# A nanobody against a recombinase catalytic domain

Let's begin with the surface our binder covers. The target is a resolvase/invertase-type recombinase catalytic domain-containing protein from Eubacteriales, and the site takes in a helix face and the strand beside it.

Here is the target: MNKYNGTYMYEGLLFIKSMMSFNNVMKQAVEDQAYAFKVGIECNDVAVDDGVSTSVDREQMRNLIEKLETGKYAVLVVEDIYDITRNPEDLMAMMDRINNLVVTIFDLGTMSARYNNHAVEC

And here is the starting nanobody: QVQLQESGGGLVQAGGSLRLSCTVSGRTSSTSVLGWFRQAAGKGREFVAAMSWSRSFTYHTDSVKGRFTISKDSAKNTMYLQMNSLKPEDTAVYYCAHTDVSDVSSSDDEPDNWGQGTQVTVSS

The two are predicted to dock like this:
Amino acid sequence: MNKYNGTYMYEGLLFIKSMMSFNNVMKQAVEDQAYAFKVGIECNDVAVDDGVSTSVDREQMRNLIEKLETGKYAVLVVEDIYDITRNPEDLMAMMDRINNLVVTIFDLGTMSARYNNHAVEC
Amino acid sequence: QVQLQESGGGLVQAGGSLRLSCTVSGRTSSTSVLGWFRQAAGKGREFVAAMSWSRSFTYHTDSVKGRFTISKDSAKNTMYLQMNSLKPEDTAVYYCAHTDVSDVSSSDDEPDNWGQGTQVTVSS
Repeated sequence: MNKYNGTYMYEGLLFIKSMMSFNNVMKQAVEDQAYAFKVGIECNDVAVDDGVSTSVDREQMRNLIEKLETGKYAVLVVEDIYDITRNPEDLMAMMDRINNLVVTIFDLGTMSARYNNHAVEC
Repeated sequence: QVQLQESGGGLVQAGGSLRLSCTVSGRTSSTSVLGWFRQAAGKGREFVAAMSWSRSFTYHTDSVKGRFTISKDSAKNTMYLQMNSLKPEDTAVYYCAHTDVSDVSSSDDEPDNWGQGTQVTVSS
């Protein structure tokens, strides 16, 4: 957790998937950081995916996992959970992998934490 | 109006280090972003690293991952680029740049303000 104006904040890594220009990617990053801040997440680093590959094994995803493996971040912030991958089985596997790193996934599109619910036993 | 002044460039042997500085003056905002770009002779301008000015987040291009670090000293209004393990392919003119992303349209590709550039030359 990070201290900010006398309150503690969770350390977040912001993931942005965008094919847009530098200016527009940075605009998304600033806006998303502000939204995350409102819910107690301070994003001090950003991982950008240019959207060229759709594979869950893409270089940008490997780089993302590598950053999460450092243990620096408690939360991964995404604009949309499907930015990780649009394939349902691959998404569930990747979400499990991220959660096993003791990282919570927060979805700005729903303004809620996302995790795999193992059916209704969940 | 934001004004940018680079310093710290020079000639260095491969494997060496340099730290570039960019002194920032004029009016910045909570939506200001500053960054480093570089341009090798005969090549297009390449993004290197960026950070938000009022907040802490940073971003580095993959080609400099682990070797370059962007940072700031808010008391001195100065942004830095620490360059370690330099390679001859890092030879370029390095520019600091600024944009205020609150005014960016979807068609706007370029930062609003540029410094004059500083030459970094890495000998083999």

Numbering runs sequentially along each chain, without an antibody scheme. Every structure and binding outcome here is computed, not measured.

The target's helix presents F22, N23, M26, K27, V30 and Q33, and its strand runs from E42 to V48. The binder's CDR3 lies near the start of the helix, while CDR2 reaches the strand. Each step makes replacements in the binder and compares the variant with the best so far, the working design.

## 1. S30I and D109K

Against the working design, the S30I and D109K variant ties on predicted affinity, so we keep the original. Binder position 30 makes no lasting contact either way. In CDR3, K109 still rests on target S21, now hydrogen bonding through its backbone, and also pairs with the backbone of target N23. Backbone contacts may explain why reversing the charge matters so little.

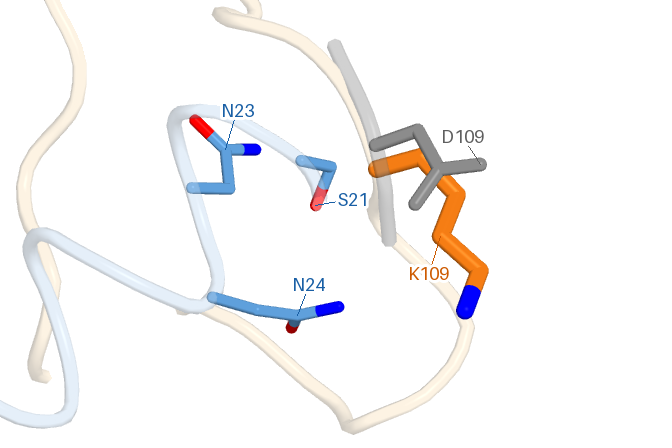
D109K near target S21, N23 and N24 (blue), with the old binder laid onto the new pose, the old side chain gray and the new one orange. Only one of the repeated predictions is pictured each time, with dashes for its possible hydrogen bonds; the description keeps to bonds found in a majority of the models.

## 2. Y59P

Carrying Y59P, the binder is predicted to bind worse, and we leave it behind. The CDR2 tyrosine lies against target V46 and V48. The proline variant cannot be placed reliably, so we can only infer that losing the ring, or constraining the backbone beside the target's strand, is costly.

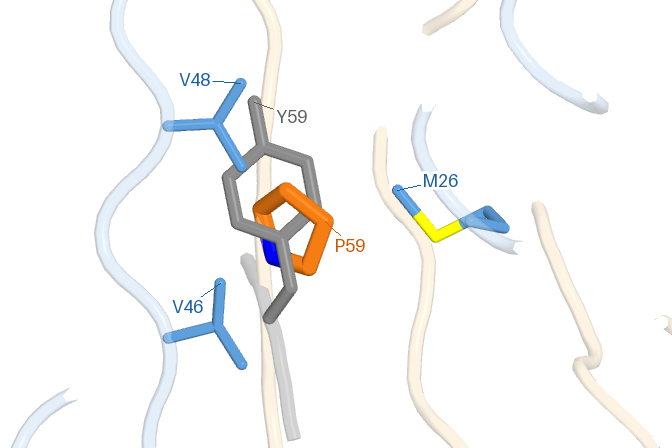
Y59P with target M26, V46 and V48.

## 3. R55E and T99V

Per the model, R55E with T99V probably boosts affinity, and this becomes the working design. In CDR2, R55 leans on target Q33, whereas glutamate finds no stable partner. In CDR3, T99 only grazes target N23, while valine settles against it. That closer fit could be the benefit, but we cannot separate the two replacements.

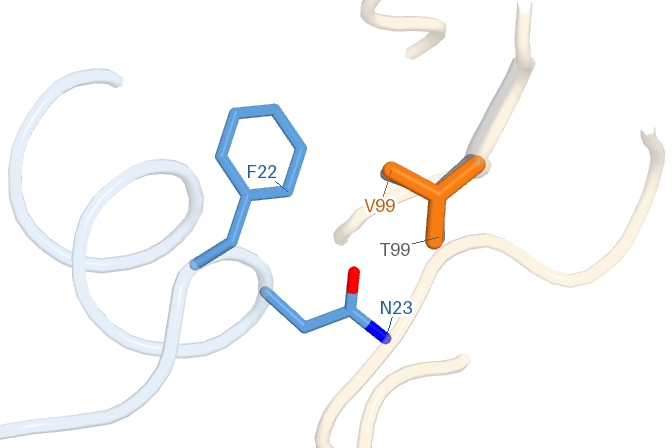
T99V with target F22 and N23.

## 4. F57L and P111Y

The F57L and P111Y variant loses heavily on predicted affinity and is set aside. In the working design, CDR2's F57 spans the target's helix and strand, touching M26, A29, V30, N44 and V46, while CDR3's P111 sits against target F22. The variant has no trustworthy pose, so disturbing either hydrophobic contact could be responsible.

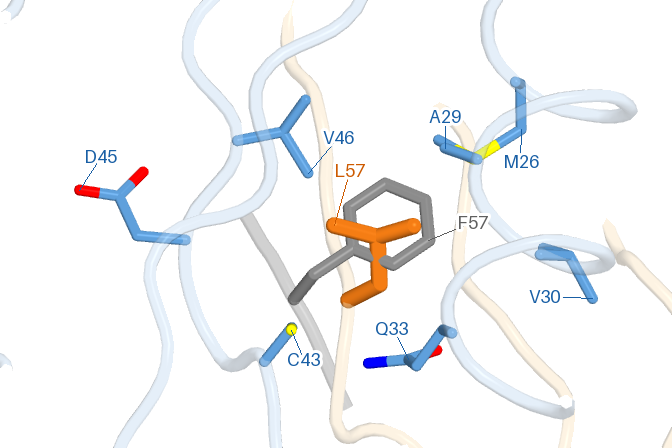
F57L with target M26, A29, V30, Q33 and V46.

## 5. S52I and E55R

With S52I and E55R, the binder is expected to bind better, and we carry both forward. In CDR2, S52 has no lasting contact, but isoleucine reaches target V30, a natural hydrophobic match. The restored arginine lies along target Q33 and hydrogen bonds to it and to the V30 backbone. Binder V33 and A50 also pick up target F22 and M26, respectively, though binder V104 loses target K27. Either replacement may contribute.

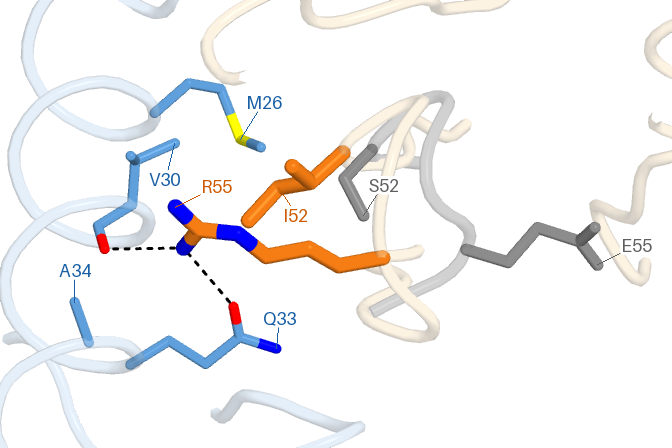
E55R and S52I with target M26, V30, Q33 and A34.

## 6. F57W and S106D

The model suggests that F57W with S106D sharply lowers affinity, so neither stays. Tryptophan covers much the same surface as phenylalanine, apart from target L14, but binder T58 loses its backbone hydrogen bond to target N44. CDR3 position 106 only brushes target N24, before and after. The larger ring may be prying CDR2 off the strand, although the aspartate could share the blame.

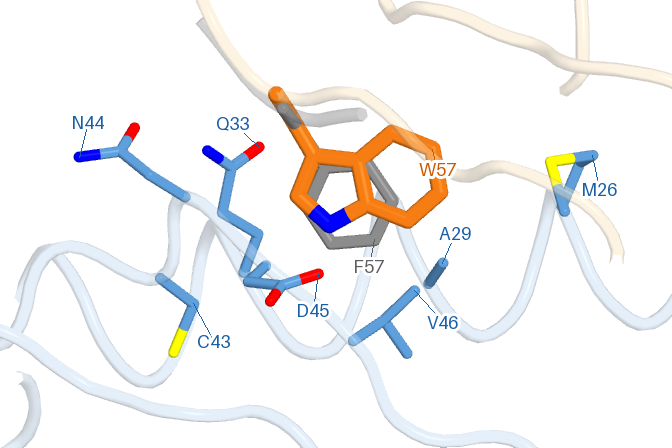
F57W with target M26, A29, Q33, N44 and V46.

## 7. F57T

Against the working design, F57T wins on predicted affinity and takes its place. Threonine gives up the ring's broad contact with target L14, M26, A29, Q33, N44 and V46. Instead, it nestles against target C43 and hydrogen bonds to its backbone. Binder R55 gains a salt bridge and S56 a hydrogen bond, both to target E42, while binder T31 meets target V30. A small polar residue apparently lets CDR2 settle along the strand.

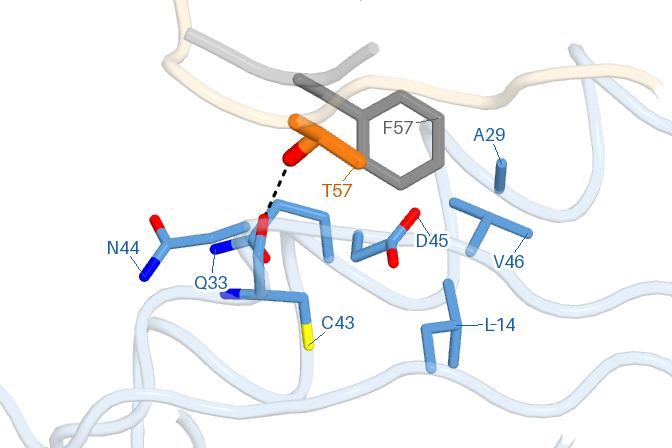
F57T with target L14, A29, Q33, C43, N44 and V46.

## 8. E110K and P111L

Carrying E110K and P111L, the binder is predicted to bind far worse, and we keep neither. Position 110 retains its backbone bond to target N23, and leucine still touches target F22. Binder S105 and S106 gain backbone bonds to target N24, but binder T31, V33 and D109 lose target V30, F22 and S21, respectively. Losing proline's rigidity may shift CDR3, though the charge reversal could also matter.

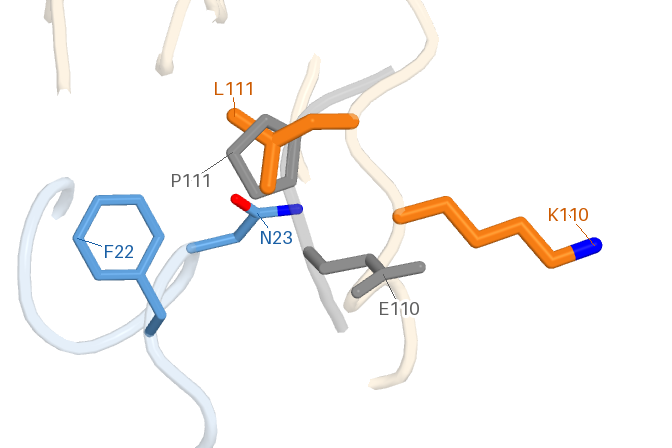
P111L and E110K with target F22 and N23.

## 9. I52Y

Per the model, I52Y probably lowers affinity a great deal, so isoleucine stays. Tyrosine keeps target V30, adds target M26 and hydrogen bonds to the M26 backbone. Yet despite some new contacts elsewhere, binder T31, A50 and R55 lose target V30, M26 and F37, respectively. The ring seems too bulky to fit without displacing its neighbors.

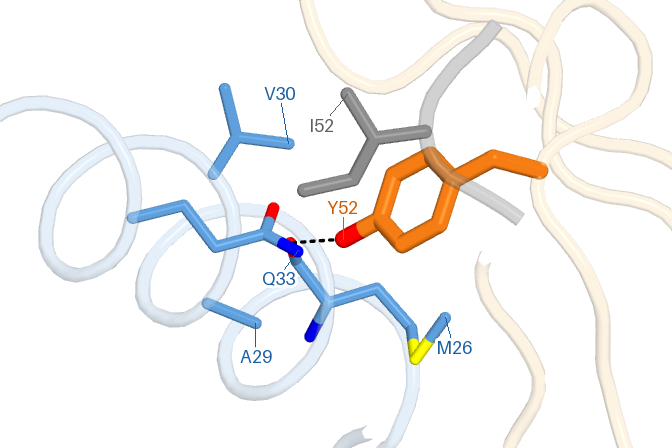
I52Y with target M26, A29, V30 and Q33.

## 10. T58E and Y59F

The T58E and Y59F variant falls far behind on predicted affinity and is dropped. Glutamate preserves the backbone pairing with target N44 and V46, but loses threonine's side-chain bond to the N44 backbone. Phenylalanine keeps target V46 and trades V48 for M26 and A29. Binder T31, V33 and A50 all lose helix contacts, which suggests that one or both replacements reseat the binder.

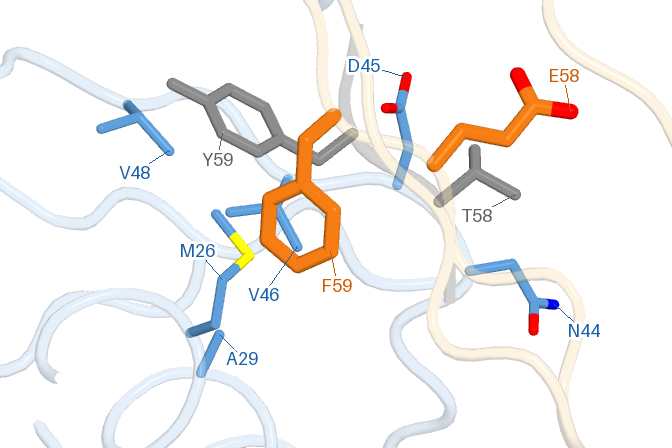
Y59F and T58E with target M26, A29, N44, V46 and V48.

## 11. Y59W and P111S

With Y59W and P111S, the binder is expected to bind much worse, so the working design stands. Tryptophan, like phenylalanine, leaves target V48 for M26 and A29, and the same helix contacts disappear. Serine also gives up proline's contact with target F22. Both hydrophobic patches are disturbed, and we cannot divide the cost between them.

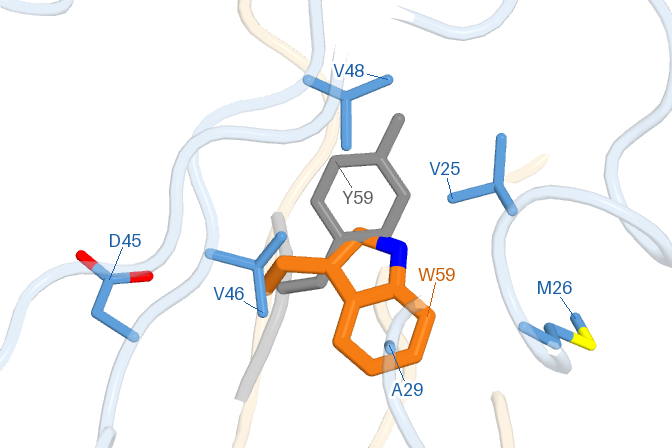
Y59W with target M26, A29, V46 and V48.

## 12. T57W

The model indicates that T57W greatly lowers affinity, and we retain threonine. Tryptophan keeps the bond to the target's C43 backbone and spreads over M26, A29, Q33, N44 and V46. But binder T58 loses its hydrogen bonds to target N44, and binder R55 leaves target F37. As in step 6, the large ring appears to buy surface contact at the expense of strand pairing.

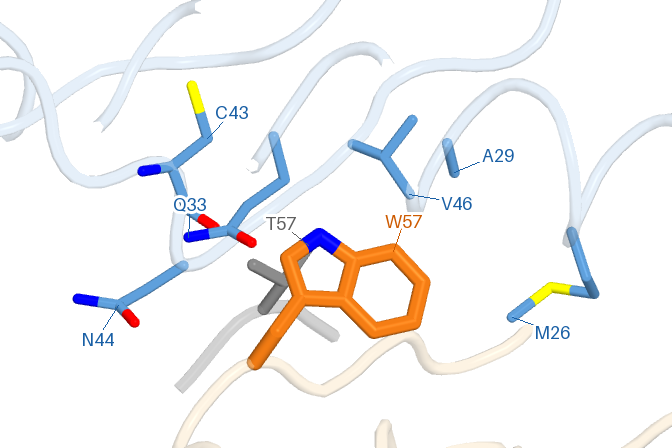
T57W with target M26, A29, Q33, C43, N44 and V46.

## 13. R55Y and T57F

Against the working design, the R55Y and T57F variant comes out level on predicted affinity and is not adopted. Tyrosine keeps target F37 and adds Q33, but cannot form the E42 salt bridge. Phenylalanine trades the bond to target C43 for contact with L14, M26, A29 and V46. Binder S56, T58 and K65 also lose polar contacts. Added hydrophobic contact plausibly offsets those losses.

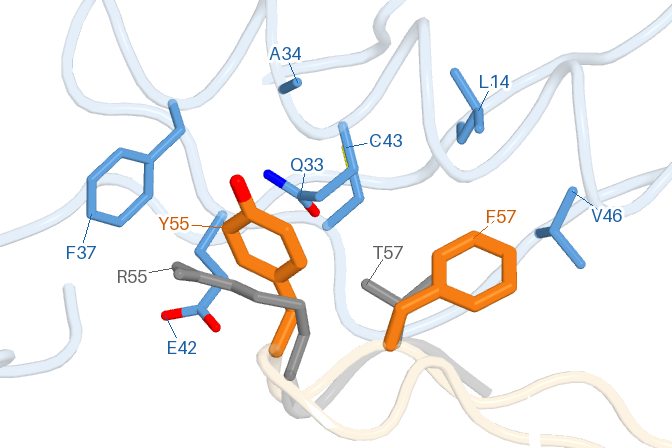
T57F and R55Y with target L14, Q33, F37, E42, C43 and V46.

## 14. Y59N and V101A

Carrying Y59N and V101A, the binder is predicted to bind far worse, and both are discarded. Asparagine touches target V46 but no longer V48. In CDR3, alanine keeps target K27 and V30 but loses M26. Binder R55 and S56 also lose side-chain bonds to target E42. Both replacements shrink residues that cover hydrophobic surface, a likely source of the loss.

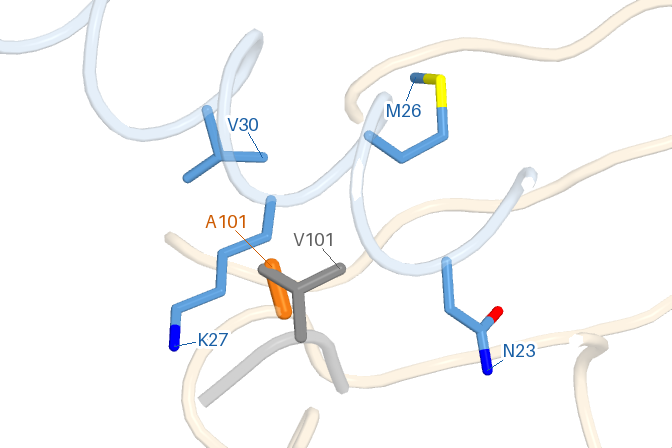
V101A with target N23, M26, K27 and V30.

## 15. T31W and D108R

Per the model, T31W with D108R probably leaves affinity about unchanged, so we stay put. In CDR1, tryptophan keeps target V30 and adds target E31. Position 108 bonds to target N23 through its backbone, which arginine does as well as aspartate. Binder D109 loses its backbone bond to N23, perhaps cancelling any gain.

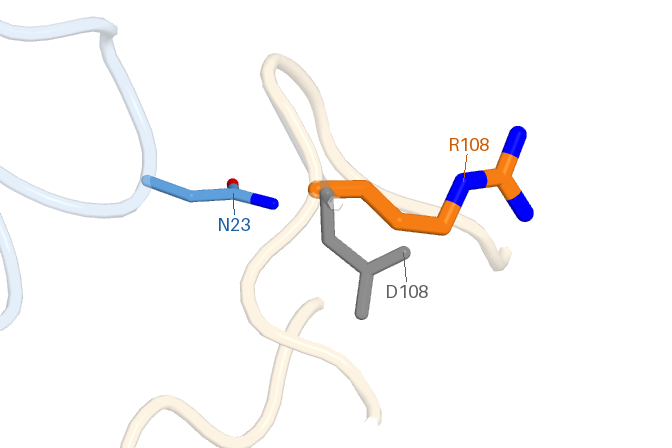
D108R with target N23.

## 16. T58N and E110R

The T58N and E110R variant loses on predicted affinity and is passed over. Both positions keep their backbone bonds to the target. Asparagine, however, lacks threonine's extra bond to the target's N44 backbone, and binder S56 loses hydrogen bonds to target E42 and N44. That points to a loosened CDR2, though the added positive charge at 110 may contribute.

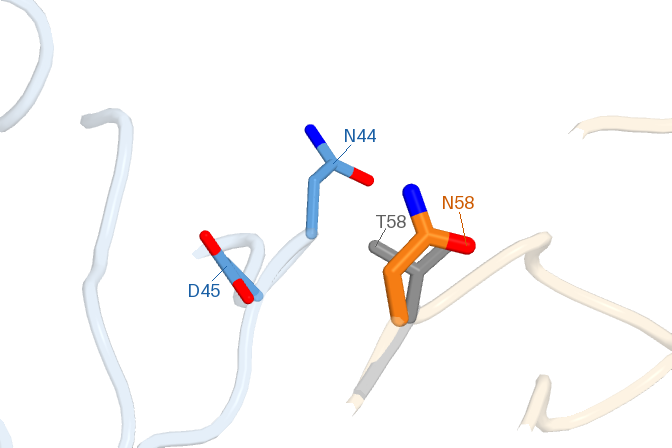
T58N with target N44 and D45.

## 17. S56L and E110Y

With S56L and E110Y, the binder is expected to bind about as well as the working design, which we keep. Leucine gives up serine's side-chain bonds to target E42 and N44, but holds the backbone bond to E42 and rests against target Y4 and E42. Tyrosine preserves the backbone bond to target N23. Binder V33 loses target F22, and the exchanges seem to balance.

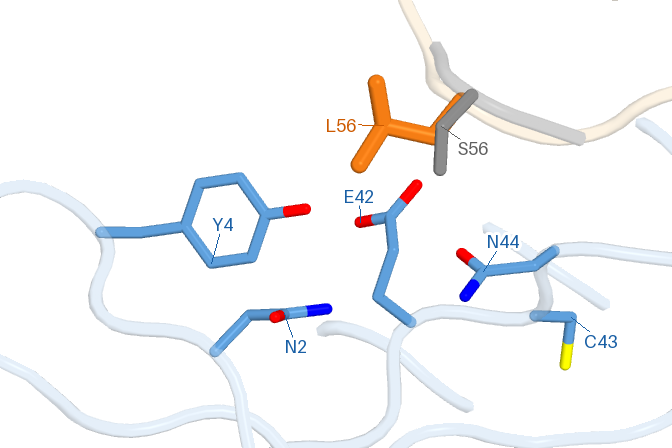
S56L with target Y4, E42, C43 and N44.

## 18. S105D

The model suggests that S105D does little to affinity, and serine stays. This CDR3 serine has no lasting contact, and aspartate only skims target N24. Although binder V104 gains target K27, position 105 seems too peripheral to matter much.

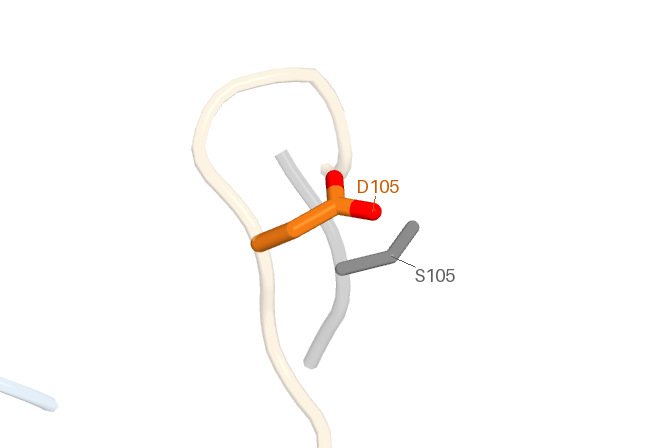
S105D, with no target residue close enough to be drawn.

## What this target wants

The best design comes from step 7. It carries S52I, F57T and T99V, with R55 restored, and its predicted binding is far better than at the start, with a confidently modelled interface.

Its sequence is: QVQLQESGGGLVQAGGSLRLSCTVSGRTSSTSVLGWFRQAAGKGREFVAAMIWSRSTTYHTDSVKGRFTISKDSAKNTMYLQMNSLKPEDTAVYYCAHVDVSDVSSSDDEPDNWGQGTQVTVSS

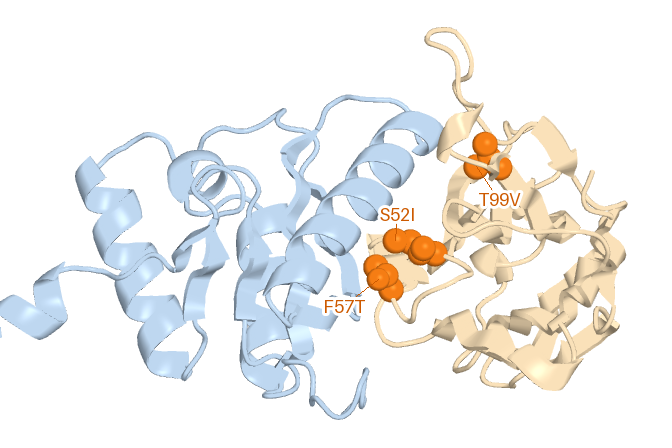
The final complex, with the target pale blue, the binder pale orange and side chains that differ from the start as orange spheres.

Along the target's strand, the predictions favor close hydrogen bonding. Binder T57 bonds to target C43, T58 pairs with N44 and V46, and Y59 covers V46 and V48. Binder R55 and S56 engage target E42, though larger, less polar residues tie in some combinations. Binder framework residues D62 and K65 add polar contacts with target N63 and E66.

On the helix, the predictions favor a snug hydrophobic fit. Binder I52 and V101 cover target V30, with V101 also on M26, while binder V33, F37, F47, A50 and P111 surround target F22. Binder positions 108 to 110 hold target N23 through their backbones and each tolerates a different side chain. V99 arrives in a paired replacement and has no steady contact in the final model, so its role is uncertain.

Above all, the predictions argue against tyrosine at binder position 52 and tryptophan at 57. Every variant replacing T58, Y59, V101 or P111 also fares worse, as do those placing a positive charge at 110, though most of that evidence comes from pairs. The modelled preference is for side chains that fit while leaving CDR2 paired with the target's strand.